User: A helix lysine, hydrogen-bonded by a nanobody's CDR2, stands out at this site on N-acetyl-S-hydroxy-L-cysteine reductase from Bacillales.

The target is: MSDVVNIVVWSKKGCSYCEEVKNYLNEKGFPFQNIDVSEKEKLRDILQVKYGVRHVPVVEIGRGNQYQGITEIGIEHLDLALANHAQIKEAKR

The starting nanobody is: EVQLVESGGGVVQPGRSLRLSCAASGFTLSDSNMHWVRQAPGKGLEWIGNIHTGGSIQYNPSLKSLVTISRDDSTNTLYLQMNSLRAEDTAIYYCARIAEYPFEEYPSDVSWGKGTLVTVSS

Structure prediction before any mutation:
């Protein structure tokens, strides 16, 4: 059974929490797409209309048509969301 | 170079359906995160939904029962189907493209269309 999820990370340069998220995903072997909002206020407009926040990181996790946006800072929120979307063993690490 | 042209807006009666189109050029739709957003008179922007590069679709929960997003890759066109239209659906409807790249290989960017006006009036 497939455990692969689609992951999109909204990030900016100089954001330590953003780097934590990316490093975590890389270490777990999760591919992700990156949306770098640095100096791109129009990108933040979409983030704001979609999730109600202009801060980063925001992690989108989805499989099929079941997506969620994680706007809370902290790897524990990412871990929980990954476990909820798929049978991903990395969440137990 | 990158262009997004919305069409299909106009005046429609309440209860009717309308399909909006967003014709894309300068990029491949299936490689982009495409969004529909609207702005009613005197209001802020409201997110309708998006289709991710892998084809997965998310909707604004308050609009989910009324809208359907689809994409025709052969014509490079994004669609928004709207059903059971109400006066509060009167708005300018925009499509927007977010260029996403793996592993930060290229700069992210956003392109907005110019919008198409939908007026729901009896």

How should I read the effects of mutating this binder?

Expert: Every structure and change in binding here is a computational prediction, not an experimental observation. Each round is compared with the current lead, the best design so far. Numbering runs sequentially along each chain and follows no antibody scheme.

User: What do N33R and E104S do?

Expert: Binder Asn33 grazes target Ile35, while Glu104 in CDR3 forms a salt bridge with target Lys22, touches Asn34 and lies near the like-charged Glu19. The predicted effect is negative. The variant has no reliable pose, so contacts cannot show which mutation is responsible.

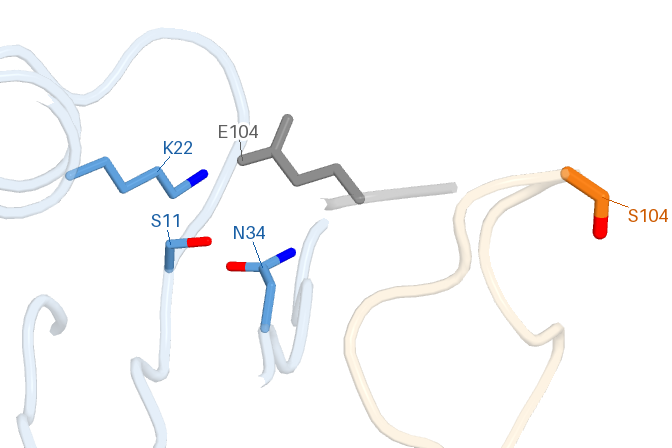
E104S is overlaid on the starting pose near target Lys22 and Asn34, with the old side chain gray, the new one orange and target residues blue. Throughout, dashed lines are the polar contacts of just the one model drawn; only those that persist from model to model count as bonds in the text.

User: How about Q58I, E104L and S108H?

Expert: Besides Glu104, this replaces Gln58, which hydrogen-bonds to target Lys50 and rests against Tyr67, and Ser108, which bonds to the target backbone at Asn34 and Asp36. The set is predicted to destabilize the complex. Its placement is uncertain, though losing those polar contacts is a plausible cost.

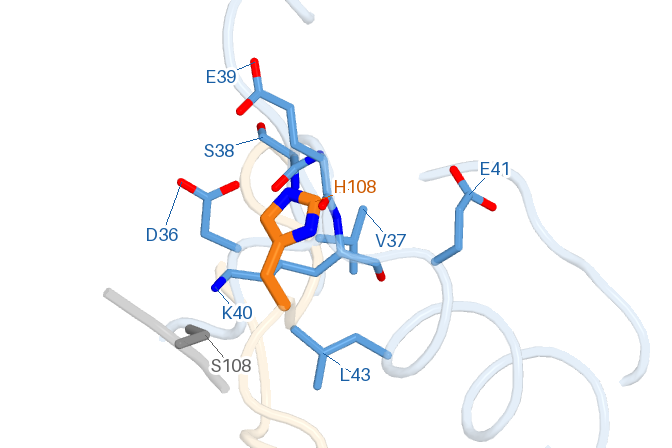
S108H is overlaid on the starting pose beside target Asp36, Lys40 and Leu43.

User: And N50Q, I98M and S108L?

Expert: Binder Asn50 hydrogen-bonds to target Lys50, Ile98 nestles among target Trp10, Ile35, Leu43 and Ile46, and Ser108 lies against target Ile35 and Asp36. This variant is inferior by the score. No dependable pose emerges. Leucine may fit poorly where serine meets the target backbone, but either other mutation could matter.

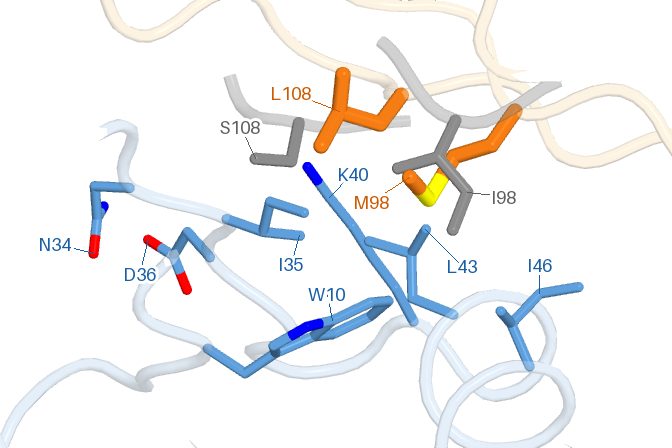
S108L and I98M appear with target Trp10, Ile35, Asp36, Leu43 and Ile46.

User: What happens with Y101N and V110Y?

Expert: In CDR3, Tyr101 pairs backbone to backbone with target Asn34, and Val110 touches target Lys42 and Leu43. The pair is predicted to be harmless but no improvement, so the starting design remains the current lead. Asn101 keeps the backbone bond, and Tyr110 keeps valine's contacts while reaching target Lys40, which may explain the tolerance.

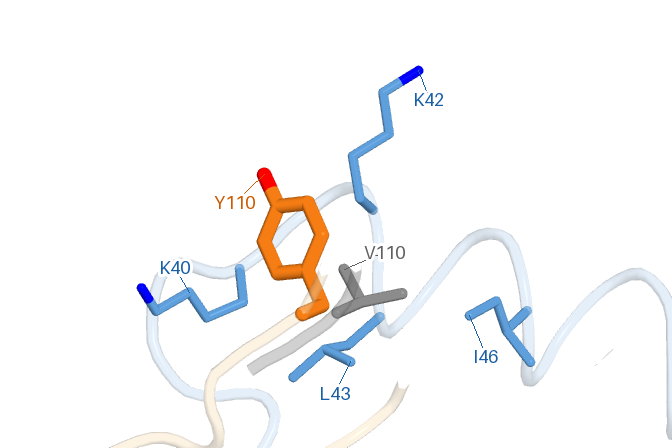
V110Y is shown with target Lys40, Lys42, Leu43 and Ile46.

User: What about S56T with S108M?

Expert: Ser56 in CDR2 bonds to the backbone of target Gly64 and touches Tyr67, while Ser108 bonds to the backbone of target Asn34 and Asp36. These mutations are predicted to be harmful, and the binder cannot be placed with confidence. Three bulkier replacements for Ser108 have now fared poorly, suggesting limited room, although none comes alone.

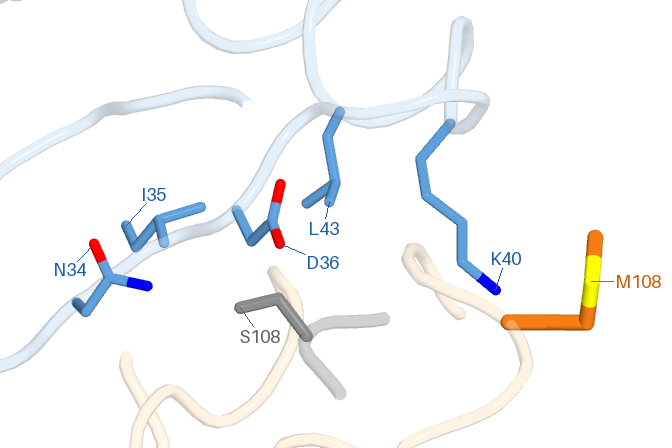
S108M is overlaid on the starting pose near target Asn34, Ile35 and Asp36.

User: How do H52Y and E105D fare?

Expert: His52 in CDR2 leans on target Tyr67, and Glu105 in CDR3 has no steady partner. The pair is predicted to stabilize the complex and becomes the current lead. Tyr52 retains the Tyr67 contact and hydrogen-bonds to target Lys50 and Glu60, apparently because its hydroxyl can reach both charged groups. Asp105 makes a backbone hydrogen bond with target Lys13 and takes over the Lys22 salt bridge from binder Glu104, though it sits near target Glu19. Either mutation could supply the gain.

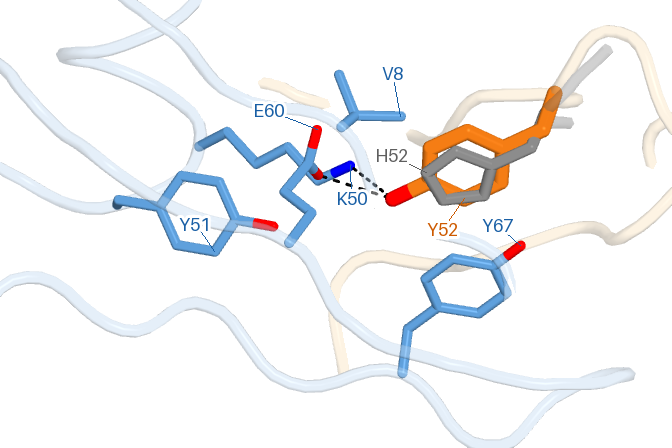
H52Y is shown among target Val8, Lys50, Glu60 and Tyr67.

User: What comes of E104S and V110L?

Expert: Glu104 now has a backbone hydrogen bond with target Asn34, and Val110 still meets target Lys42 and Leu43. The predicted effect is positive, and both mutations carry forward. Ser104 and Leu110 keep those partners, while binder Pro107 gains contact with target Glu39 and binder Trp112 loses target Lys42. Leucine may cover the helix surface more fully, and Glu104 is probably dispensable without its salt bridge.

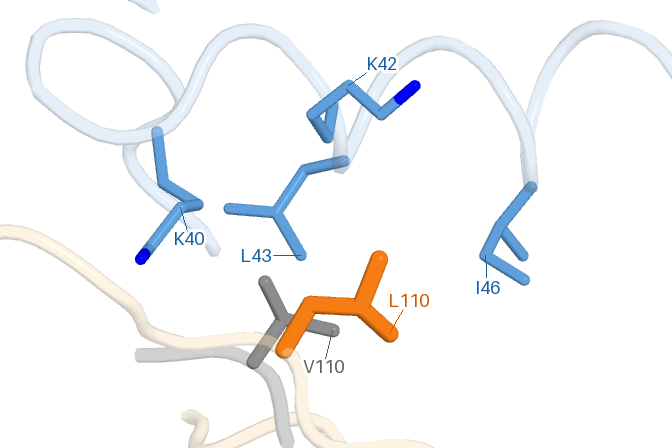
V110L appears beside target Lys40, Lys42, Leu43 and Ile46.

User: What about Y52F, P102I and F103G?

Expert: Tyr52 bonds to target Lys50 and Glu60, Pro102 touches target Gln33, and Phe103 lies on target Pro31 and Phe32. The variant is far inferior by the score. Phe52 preserves the ring's packing but loses the hydrogen bonds, Ile102 only skims the target, and Gly103 keeps just a backbone bond to Phe32. The missing hydroxyl is a likely cause, though lost CDR3 packing could contribute.

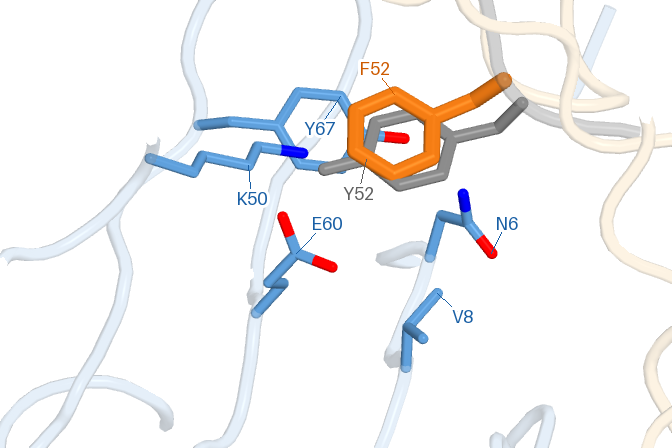
Y52F is shown with target Val8, Lys50, Glu60 and Tyr67.

User: And Y52E with Q58G?

Expert: Tyr52 and Gln58 both hydrogen-bond to target Lys50 and flank Tyr67. Replacing them is predicted to be very harmful. There is no trustworthy pose, but glutamate might be repelled by target Glu60, and glycine offers no side chain for packing.

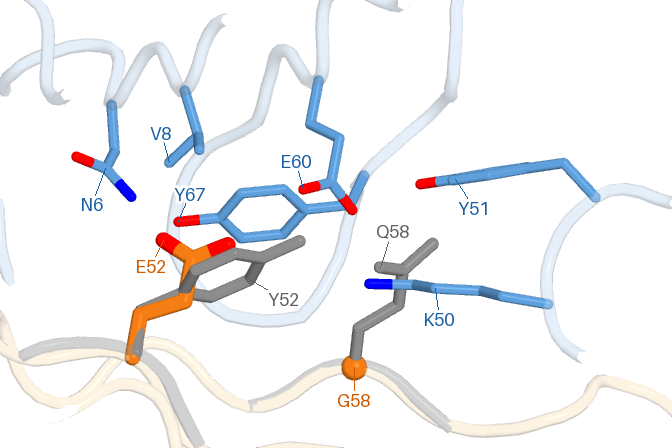
Y52E and Q58G are overlaid on the current lead's pose near target Lys50, Glu60 and Tyr67.

User: What do S56A and L110S change?

Expert: Ser56 now touches and hydrogen-bonds to target Tyr67, while Leu110 covers target Lys42 and Leu43. Here the predicted effect is negative. Ala56 loses the bond and makes only faint contact, and Ser110 retains Leu43 alone. Reduced nonpolar coverage of the helix may be the cost, but the round does not separate the two mutations.

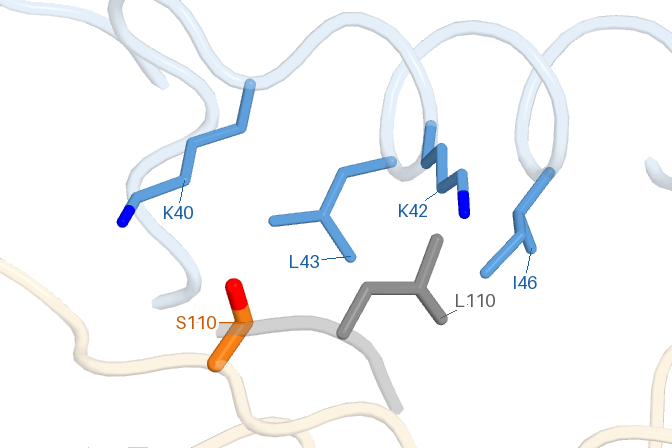
L110S is drawn with target Lys40, Lys42, Leu43 and Ile46.

User: How about F103G and D105S?

Expert: Phe103 rests on target Pro31 and Phe32, and Asp105 has its backbone bond with target Lys13. The predicted effect is neutral, so the current lead stays. Gly103 keeps the backbone pairing with Phe32, while Ser105 has no lasting contact. Neither original side chain seems essential, which points toward Y52F or P102I in the earlier round containing F103G.

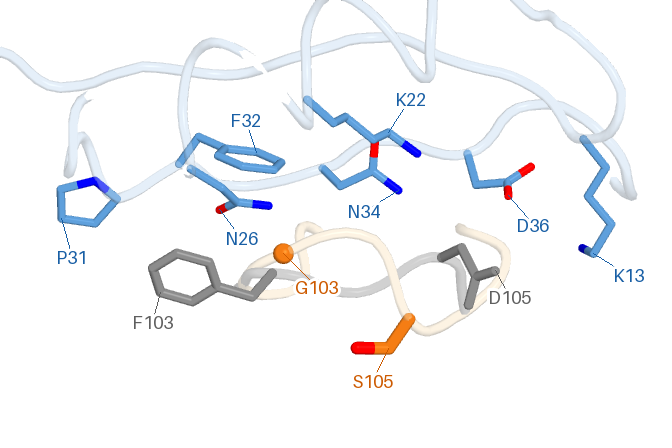
F103G and D105S appear with target Lys13, Lys22, Pro31 and Phe32.

User: What happens with N33F and Y52F?

Expert: Binder Asn33 brushes target Ile35, and Tyr52 links target Lys50 and Glu60. This pair is predicted to destabilize the complex greatly. Phe33 gains packing against Ile35, but Phe52 again lacks the hydrogen bonds, and binder Tyr101 loses its backbone bond to target Asn34. Two large setbacks sharing Y52F implicate the hydroxyl without isolating it.

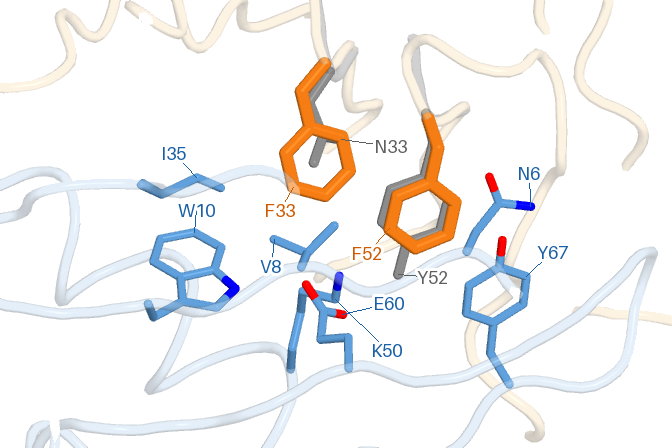
Y52F and N33F are shown with target Ile35, Lys50, Glu60 and Tyr67.

User: And I57T with E100V?

Expert: Ile57 in CDR2 scarcely reaches target Gly64 and Asn65, while Glu100 in CDR3 lies over target Gln33 and Ile35. The variant is superior by the score and becomes the current lead. Thr57 stays peripheral, Val100 keeps the same neighbors, and binder Thr53 gains a hydrogen bond to target Gln33. The contacts explain little, though valine may suit nonpolar Ile35 better than a charged side chain does.

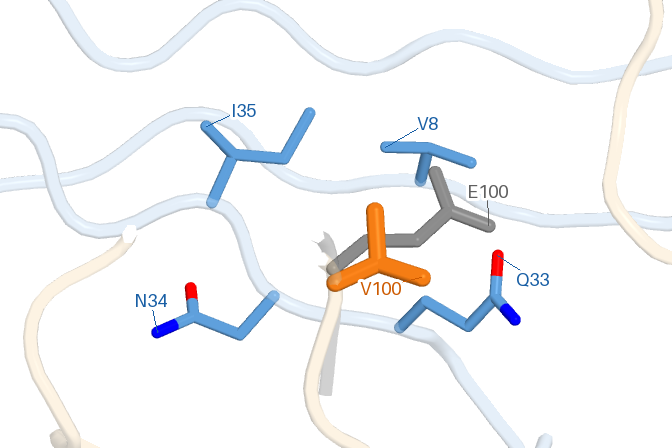
E100V is drawn beside target Val8, Gln33, Asn34 and Ile35.

User: What about S56G, Q58M and A99S?

Expert: Ser56 bonds to target Tyr67, Gln58 bonds to target Lys50 and touches Tyr67, and Ala99 grazes target Asn34 and Ile35. Together the mutations are predicted to be helpful, and all are kept. Met58 gives up the hydrogen bond but lies against target Lys50, Tyr51, Tyr67 and Gln68. Gly56 and Ser99 make little contact, while binder Thr57 gains a backbone bond with target Gly64. Methionine's broader packing may outweigh the lost bonds, and glycine may let the loop settle.

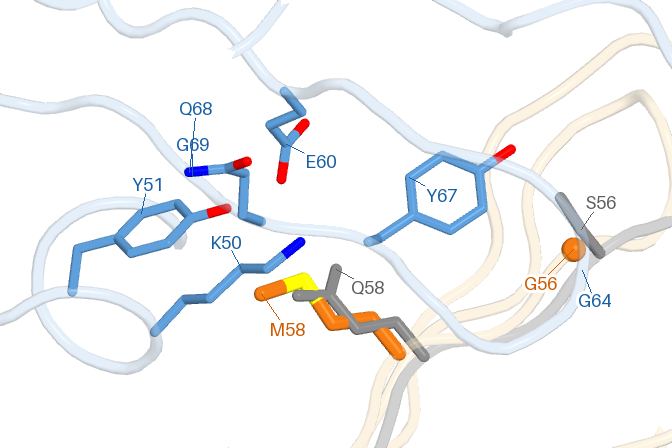
Q58M and S56G appear with target Lys50, Tyr51, Gly64, Tyr67 and Gln68.

User: How do H35Y and Y52N fare?

Expert: Binder His35 in CDR1 lightly touches target Ile46 and Lys50. Tyr52 bonds to target Lys50 and Glu60, with its ring against Val8 and Tyr67. The predicted effect is strongly negative. Tyr35 packs against Ile46 and bonds to Lys50, but Asn52 hardly reaches the target, and binder Thr57 and Met58 lose contacts too. Asparagine seems too short to stand in for tyrosine.

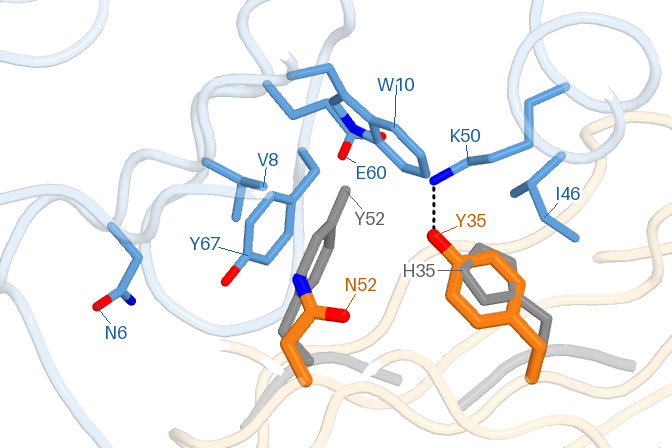
Y52N and H35Y are shown with target Val8, Ile46, Lys50, Glu60 and Tyr67.

User: What do N33V and I98F do?

Expert: Binder Asn33 skims target Val8 and Ile35, while Ile98 occupies the patch formed by target Trp10, Ile35, Leu43 and Ile46. The pair is predicted to be harmful. Val33 remains marginal, Phe98 loses the Trp10 contact, and the binder shifts its pose. A rigid ring may fit this patch less well than isoleucine, although N33V could share the blame.

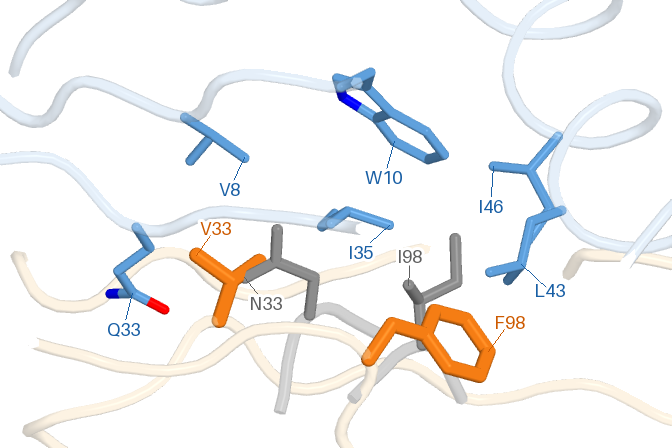
I98F and N33V are drawn with target Val8, Trp10, Ile35, Leu43 and Ile46.

User: Which design is best overall?

Expert: It is the one carrying H52Y, S56G, I57T, Q58M, A99S, E100V, E104S, E105D and V110L. It is far superior to the start by the score, and its interface is predicted with confidence.

Its sequence is: EVQLVESGGGVVQPGRSLRLSCAASGFTLSDSNMHWVRQAPGKGLEWIGNIYTGGGTMYNPSLKSLVTISRDDSTNTLYLQMNSLRAEDTAIYYCARISVYPFSDYPSDLSWGKGTLVTVSS

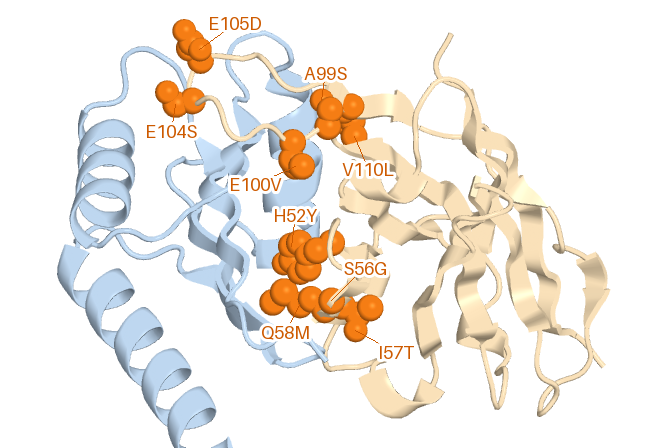
The whole final complex shows the target in pale blue and the binder in pale orange, with side chains that differ from the start as orange spheres.

User: What does this target want from a binder?

Expert: In CDR2, the predictions favor Tyr52, with its ring against target Val8 and Tyr67 and its hydroxyl linking Lys50 and Glu60. Binder Asn50 also bonds to that lysine, and a flexible, nonpolar Met58 packs alongside it, accompanied by Gly56 and Thr57.

In CDR3, they favor aliphatic side chains: Ile98 in the patch around target Trp10, Val100 over target Ile35, and Leu110 against the helix at target Leu43. Binder Tyr101 and a small Ser108 bond to the target backbone at Asn34 and Asp36, while framework Leu45, Trp47 and Trp112 cover the helix around target Ile46 and Val49. Side chains at binder positions 101, 103 and 105 appear more negotiable.

The predictions disfavor replacing Tyr52, even with phenylalanine, as well as enlarging Ser108, putting an aromatic ring at 98 or shrinking Leu110 to serine. Because every round combines mutations, each of these preferences remains an inference.